Side-chain requirements for a nanobody against a Deferribacter holo-[acyl-carrier-protein] synthase

The surface that the binder covered on holo-[acyl-carrier-protein] synthase from Deferribacter was largely helical, with a short strand and a loop alongside. It combined aromatic and aliphatic side chains with several lysines, an arginine and a few acidic groups. All structures and binding effects described here were inferred by computation, and none was observed experimentally.

Target sequence: MLGCDIIEISRIKKAYLKYGEKFLDKILSNTEKKIFMEKEGSKYFYLAGRFAAKEAVVKCEDKKILSYTNIEILNSKTGKPFVKIKGVVRDDLKISISHSKDYAIAVCAKL

Starting nanobody sequence: QVQLQESGGGLVQPGGSLRLSCAASGTDFNDFGAGWYRQAPGKERELVASISLNGELKYAESVEGRFTISRDNVKNTLYLQMNSLKPEDTAMYYCRDELFESWGQGTQVTVSS

Predicted starting complex, target first:
């Protein structure tokens, strides 16, 4: 099973600037929000990447997940992204996130 | 203050069509996501269709291929085109803004058998 998503970083930035923490609370878990708050120039890449990654996971899970905050995309000590759903690590879900200047893209594969 | 107003419900014969509308103020459907939900008597409210921030569509299995969700950026209005209606589609239909988690008052759809 594969899921993929692409998003304009400017769409994410505009929504965050308009709604602030209310927008973050619909997308990021508390752990991810702490990571976001520590960032400076890269925070919109992070937020856009997490949105795209969570959309890719939702598609990979056949759209069964109703809330983005139930999906956590975190990094291991080596920098590899991994997925938790409702607090449980999903080793069967592989995720990759990439950015250009204007876009974030993510792919999720269920192996 | 988020205000959502559904319209377009009514009585229709099986196989018929209806188009539901939801006009919004105090929120912008283009800035996040929105959806249509329904509740039949004695049942829990269930998702019918949703549209995400980036335009990704989701449908309940029971309506896929028959219903189409869309939004009009200029009018700030959410639509549900319902084709090939069945008696089991009879329900109160609600619009929901997913950013603020706000509900409309609902519009009744009744498919006569």
């Amino acid at each position: 099973m594969l899921g993929c998503d692409i998003i304009e970083i400017s769409r994410i930035k505009k929504a965050y600037l308009k709604y602030g923490e209310k927008f973050l609370d619909k997308i990021l878990s508390n752990t991810e929000k702490k990571i976001f708050m520590e960032k400076e120039g890269s925070k919109y890449f992070y937020l856009a990447g997490r949105f795209a990654a969570k959309e890719a996971v939702v598609k990979c899970e056949d759209k069964k997940i109703l809330s983005y905050t139930n999906i956590e995309i975190l990094n291991s000590k080596t920098g590899k992204p991994f997925v938790k759903i409702k607090g449980v690590v999903r080793d069967d879900l592989k995720i990759s996130i990439s950015h250009s200047k204007d876009y974030a893209i993510a792919v999720c594969a269920k192996l | 203050q988020v205000q959502l107003q559904e319209s377009g419900g009514g009585l229709v014969q099986p196989g018929g069509s209806l188009r539901l509308s939801c006009a919004a103020s105090g929120t912008d459907f283009n800035d996040f996501g929105a959806g249509w939900y329904r509740q039949a008597p004695g049942k829990e409210r269930e998702l019918v269709a949703s549209i995400s921030l980036n335009g990704e569509l989701k449908y309940a299995e029971s309506v896929e291929g028959r219903f189409t969700i869309s939004r009009d950026n200029v009018k700030n209005t959410l639509y549900l085109q319902m084709n090939s209606l069945k008696p089991e589609d009879t329900a109160m239909y609600y619009c929901r803004d997913e950013l603020f988690e706000s509900w409309g008052q609902g519009t009744q759809v009744t498919v006569s058998s």

Residues are numbered sequentially along each chain, without an antibody numbering scheme. Each design was made from, and compared with, the best one so far, called the reference. Edited residues always belong to the binder, and their contact partners to the target.

The first design changed Ser52 to Arg, Asn54 to Tyr and Phe100 to Tyr, and was predicted to bind far worse. It yielded no reliable pose. In the starting model, Ser52 and Asn54 of CDR2 hydrogen-bonded to the target's Glu55 and Asp5, respectively. Larger residues may not have fitted there, although no single edit could be blamed.

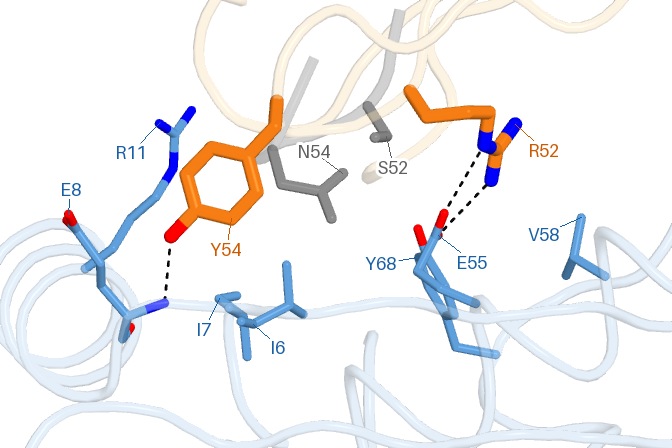
Asn54 to Tyr and Ser52 to Arg near the target's Ile7, Arg11 and Glu55, with old side chains in gray, new ones in orange and target residues in blue. In every panel, a dashed line is a polar contact in that particular model; some don't hold up in repeat predictions, and the text doesn't count them.

With Leu53 to Met and Lys58 to Arg, both in CDR2, the modelled interface improved. Met53 kept the backbone hydrogen bond to Arg11 and the packing against Phe23 and Phe51, while also lying against Arg11 and Ile12. Where Lys58 had simply rested on Lys63, Arg58 touched Leu66 and hydrogen-bonded to the backbone of Lys63 and Ile65, a role suited to its guanidinium group. Either edit could have helped, and the pair became the reference.

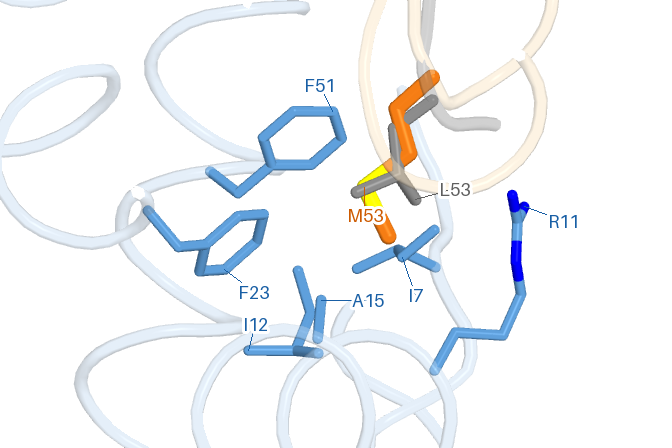
Leu53 to Met among the target's Arg11, Ile12, Phe23 and Phe51.

Combining Phe32 to Ala, Asn54 to Asp and Leu99 to Gly was predicted to be very harmful. In CDR1, Phe32 had packed against Phe23, Lys26, Ile27 and Tyr68, whereas alanine reached only Tyr19. In CDR3, glycine gave up nearly all of the leucine's contact with Tyr19, Lys22 and Phe23. Asp54 also brought negative charge close to Asp5 and Glu55.

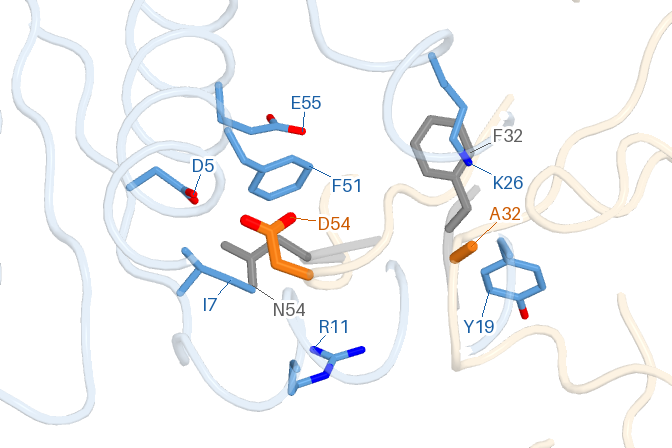
Asn54 to Asp and Phe32 to Ala with the target's Asp5, Tyr19, Lys26 and Glu55.

The modelled interface deteriorated sharply with Asn54 to Met and Glu98 to Trp. Methionine packed against Ile7 and Phe51 but could not reproduce the hydrogen bonds to Asp5 and the Ile6 backbone. Trp98 in CDR3 settled against Phe23, Lys26 and Tyr68, while the binder's Phe32 lost the latter two, suggesting that the rings competed for space.

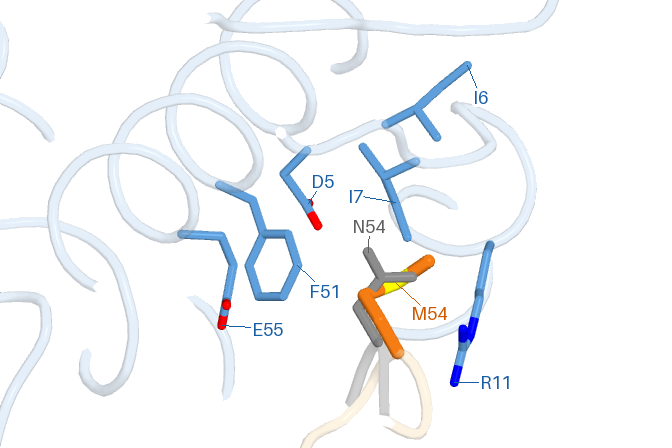
Asn54 to Met beside the target's Asp5, Ile6, Ile7 and Phe51.

A design carrying Arg58 to Asn and Phe100 to Trp was predicted to bind much worse. The shorter Asn58 only grazed Lys63 and lost the hydrogen bonds to the target's loop, and the binder's Ser52 let go of Glu55. Trp100 in CDR3 still lay against Tyr19 and Lys22, so the contacts pointed toward position 58 without isolating it.

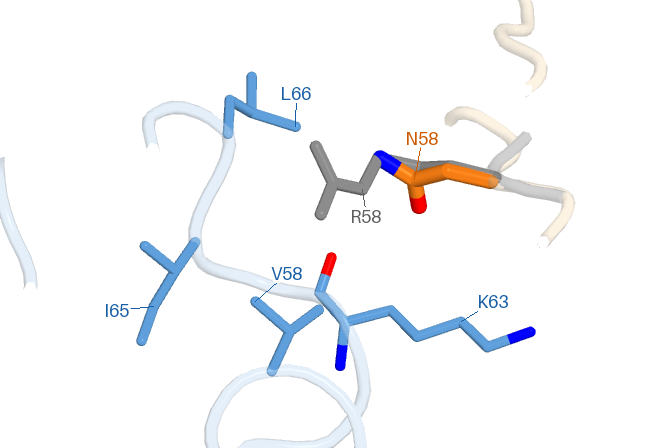
Arg58 to Asn near the target's Lys63, Ile65 and Leu66.

Leu99 to Trp, made alone, was predicted to be severely harmful. The model could not place this binder with confidence. Leucine had fitted against Tyr19, Lys22 and Phe23, and the much larger indole was probably too bulky for that space.

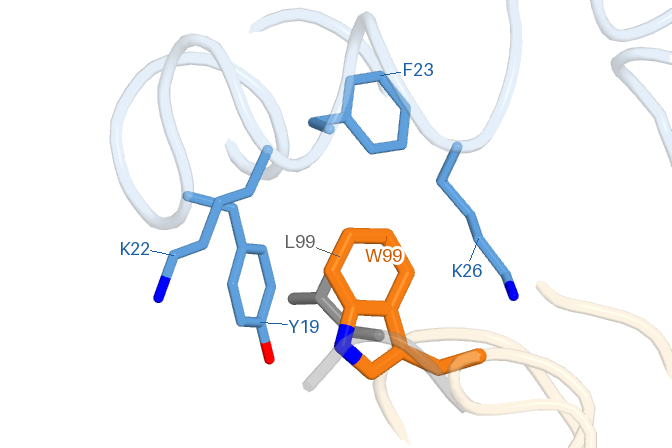
Leu99 to Trp with the target's Tyr19, Lys22, Phe23 and Lys26.

Changing Met53 to Ser and Arg58 to Glu gave far worse predicted binding. No dependable pose emerged. Serine offered little to replace the methionine's hydrophobic packing, and glutamate could not donate hydrogen bonds to the loop backbone, so either loss might have been responsible.

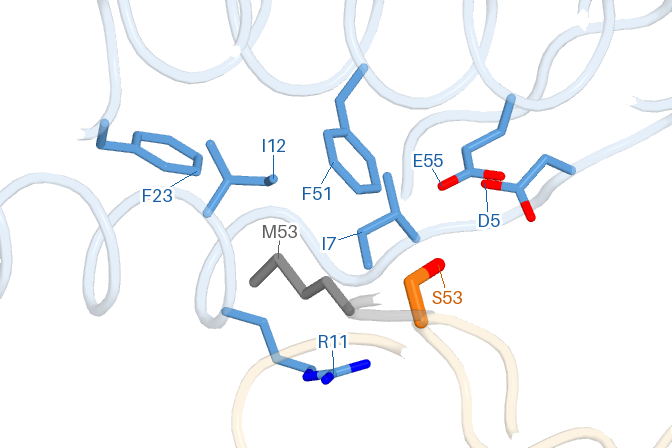
Met53 to Ser among the target's Arg11, Ile12, Phe23 and Phe51.

Asp31 to Ile together with Met53 to Glu made the modelled interface much worse. The binding geometry remained uncertain. Isoleucine in CDR1 could not form the aspartate's salt bridge with Lys18 or its hydrogen bond to Tyr19. Glutamate, had the pose held, would have put a charge against Ile12, Phe23 and Phe51, where shedding its water would presumably be costly.

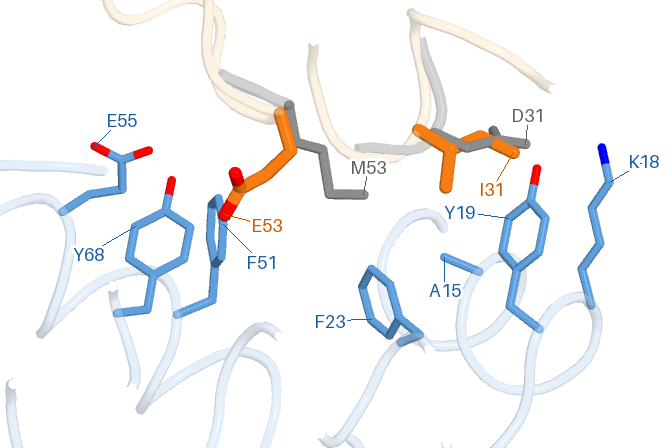
Met53 to Glu and Asp31 to Ile, laid onto the reference pose, with the target's Lys18, Tyr19, Phe23 and Phe51.

The edits Asn54 to Tyr, Glu56 to Leu and Glu101 to Leu were together predicted to be very harmful. Again there was no convincing pose. They removed the polar groups that had joined Asn54 to Asp5, Glu56 in CDR2 to Lys59 and Lys63, and Glu101 in CDR3 to Lys26. Largely hydrophobic replacements probably suited these charged partners poorly.

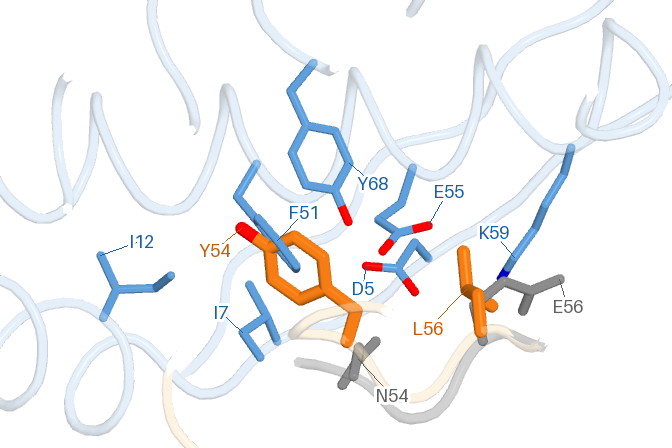
Asn54 to Tyr and Glu56 to Leu, superimposed on the reference pose, near the target's Asp5, Glu55 and Lys59.

With Asn54 to Asp as its only edit, the binder was predicted to bind worse. Packing against Phe51 survived, but the hydrogen bonds to Asp5 and the Ile6 backbone disappeared, and the carboxylate sat near Asp5 and Glu55. Because the two side chains are almost the same size, the lost donor and the charge repulsion were the likely causes.

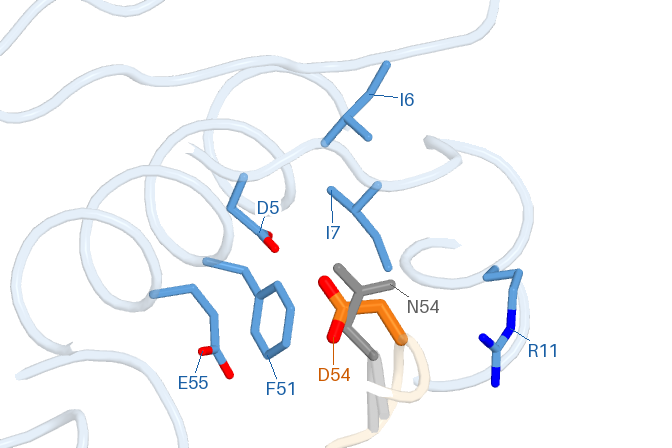
Asn54 to Asp beside the target's Asp5, Ile6 and Glu55.

Leu57 to Asn, paired with Glu98 to Thr, caused a large deterioration in the modelled interface. Thr98 preserved the backbone hydrogen bond to Lys26, but position 57 lost its own to Lys63. The binder's Ser52 and Arg58 also lost their hydrogen bonds, which suggested that CDR2 had shifted as a whole.

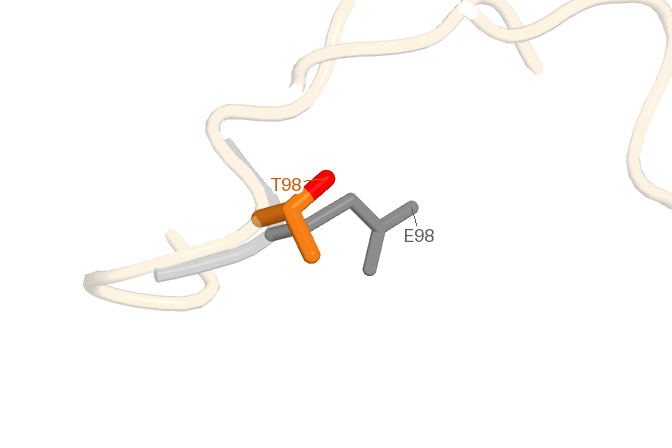
Glu98 to Thr, with no target residue close enough to be drawn.

The single edit Glu56 to Asn was predicted to be helpful. It surrendered the salt bridges with Lys59 and Lys63, but the asparagine hydrogen-bonded to Asp5, Glu55 and Lys59 and still packed against Lys59. A neutral amide can both donate and accept hydrogen bonds, which probably suited this mixture of charges better than a carboxylate did. This design became the reference.

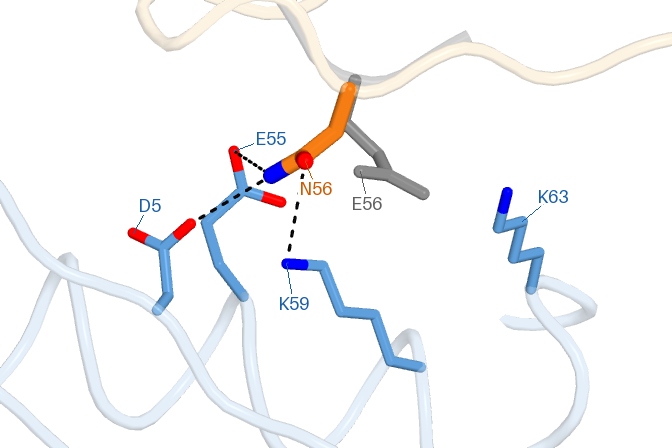
Glu56 to Asn among the target's Asp5, Glu55, Lys59 and Lys63.

Predicted binding fell steeply with Phe32 to Trp and Leu99 to Ala. Tryptophan retained all the partners of Phe32, whereas alanine kept Tyr19 but no longer reached Lys22 or Phe23. Lost packing at position 99 was the more evident explanation, though a cost from the larger ring could not be excluded.

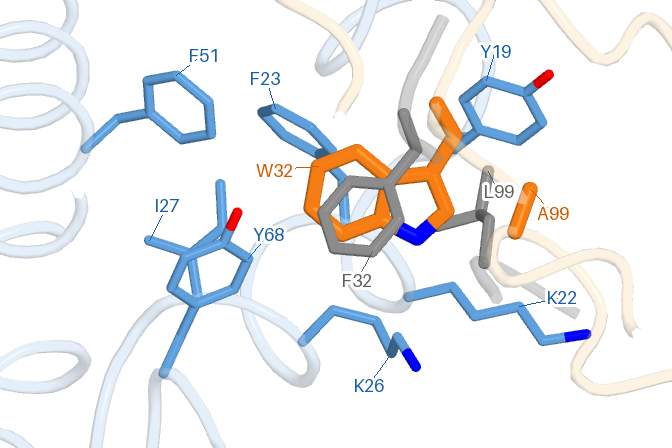
Phe32 to Trp and Leu99 to Ala with the target's Tyr19, Lys22, Phe23 and Tyr68.

Leu99 to Asn by itself was predicted to bind far worse. Asparagine touched only Tyr19, and the binder's Arg58 rearranged, losing its hydrogen bond to Ile65. Since asparagine is roughly leucine's size but polar, the site appeared to need hydrophobic character as well as a suitable volume.

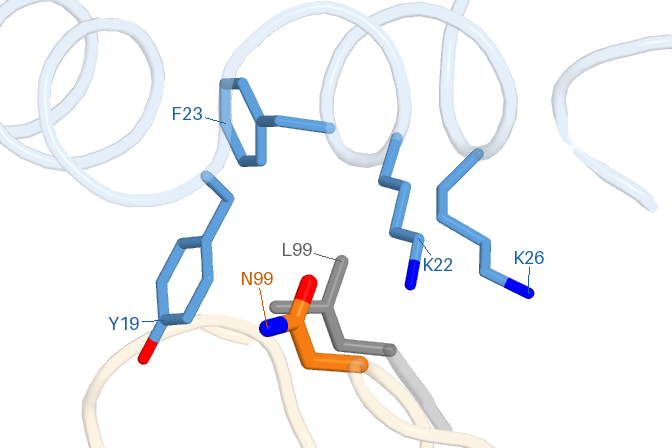
Leu99 to Asn near the target's Tyr19, Lys22 and Phe23.

Asp28 to Asn with Phe100 to His was predicted to be harmless, though no improvement. Position 28 in CDR1 only brushed Lys18 and Tyr19 in either form, and the histidine ring lay against Tyr19 and Lys22 as phenylalanine had. The reference was retained.

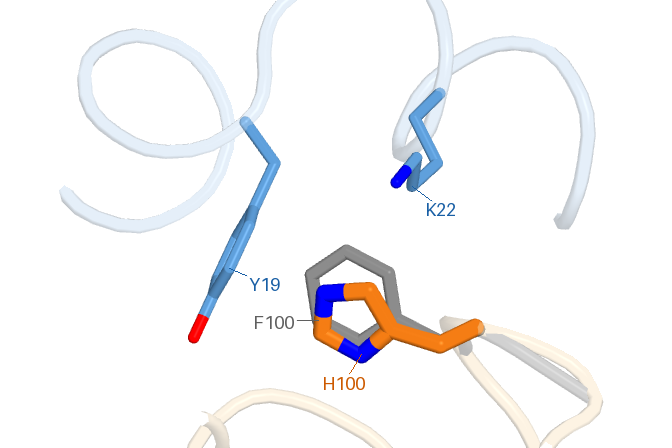
Phe100 to His beside the target's Tyr19 and Lys22.

Changing Asn30 to Lys in CDR1 left the modelled interface about as good as before. The hydrogen bond to Arg11 came from the backbone and survived. The new charge lay near Lys18, perhaps offset by a salt bridge from the binder's Asp28 to that lysine. The edit was not kept.

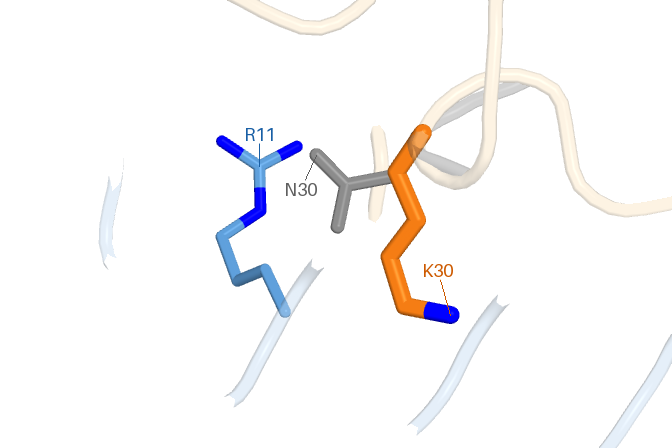
Asn30 to Lys next to the target's Arg11.

A design with Asp31 to Ile, Phe32 to Ile and Arg58 to Leu was predicted to bind worse. Ile31 traded its polar bonds with Lys18 and Tyr19 for packing on Ala15, Tyr19 and Phe23, and the binder's Asp28 took over those bonds, perhaps limiting the damage. Ile32 fell short of Tyr68, while Leu58 touched Lys63 without hydrogen-bonding to the loop.

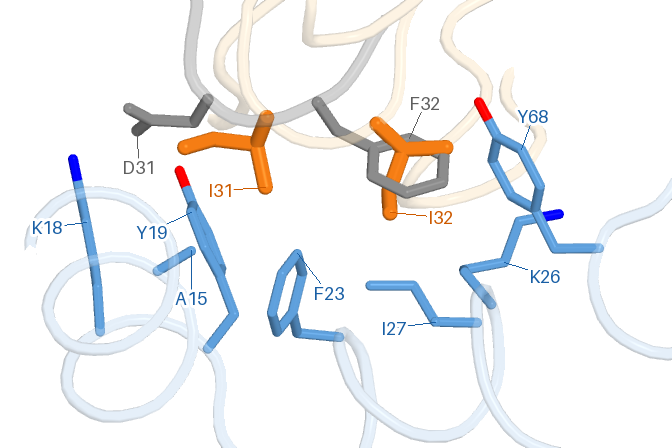
Phe32 to Ile and Asp31 to Ile with the target's Lys18, Tyr19, Phe23 and Tyr68.

When Phe32 to Tyr, Asn54 to Ser and Phe100 to His were combined, the modelled interface improved. Tyr32 packed against Phe23, Lys26 and Tyr68, though no longer Ile27. Ser54 kept the hydrogen bond to Asp5 and the contact with Phe51 but gave up Ile6 and Ile7, and His100 retained Tyr19 and Lys22. These contacts did not explain the gain. All three edits entered the reference.

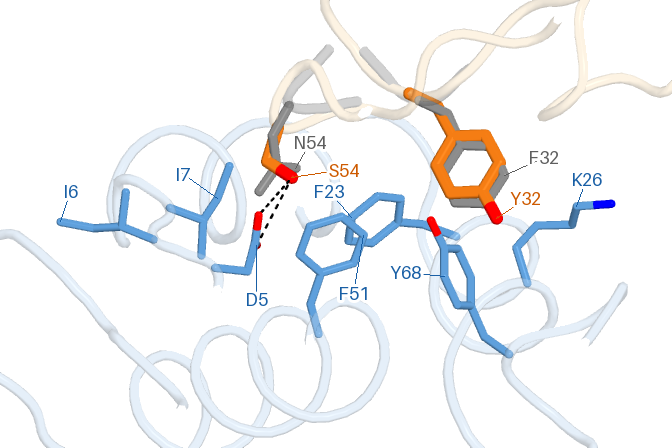
Asn54 to Ser and Phe32 to Tyr with the target's Asp5, Phe23, Phe51 and Tyr68.

Tyr32 to Gln was predicted to be harmful. Glutamine made no lasting contact with the target, where tyrosine had lain against Phe23, Lys26 and Tyr68. A flexible polar chain was apparently a poor substitute for a broad, flat ring.

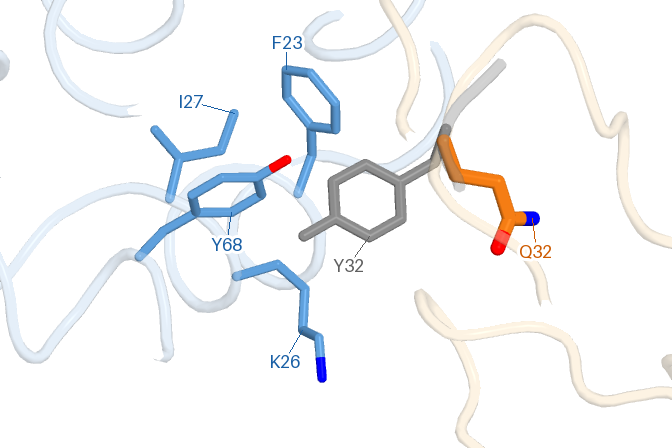
Tyr32 to Gln near the target's Phe23, Lys26, Ile27 and Tyr68.

The best design overall was therefore the reference carrying Tyr32, Met53, Ser54, Asn56, Arg58 and His100. It had a confidently modelled interface and was predicted to bind far better than the starting nanobody.

Its sequence was: QVQLQESGGGLVQPGGSLRLSCAASGTDFNDYGAGWYRQAPGKERELVASISMSGNLRYAESVEGRFTISRDNVKNTLYLQMNSLKPEDTAMYYCRDELHESWGQGTQVTVSS

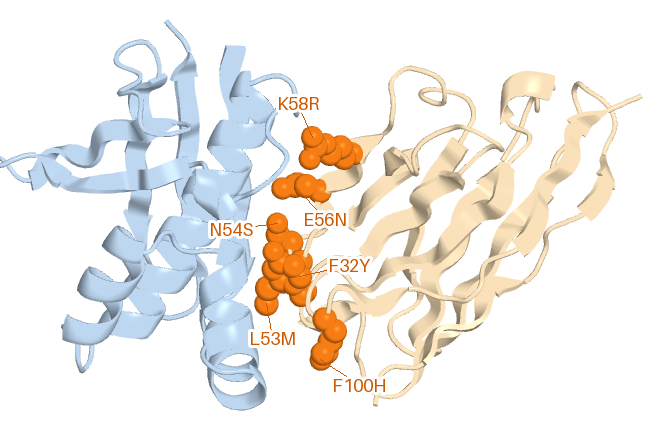
The whole final complex, with the target in pale blue, the binder in pale orange and side chains differing from the start as orange spheres.

Taken together, the predictions favored hydrophobic packing around the target's Phe23, supplied by a Phe or Tyr ring at binder position 32, methionine at 53 and leucine at 99. Beside the target's Asp5, Glu55 and Lys59, they favored small, neutral hydrogen-bonding residues, namely serine at 52, serine or asparagine at 54 and asparagine at 56. Arginine at 58 suited the backbone of the target's loop. The binder's Asp31, Leu57 and Glu101 persisted in the best design, while positions 28, 30 and 100 tolerated some change. Several of these preferences rested on combined edits. The clearest things to avoid, each predicted to be harmful on its own, were a negative charge at 54, glutamine in place of the ring at 32, and an oversized or polar residue at 99.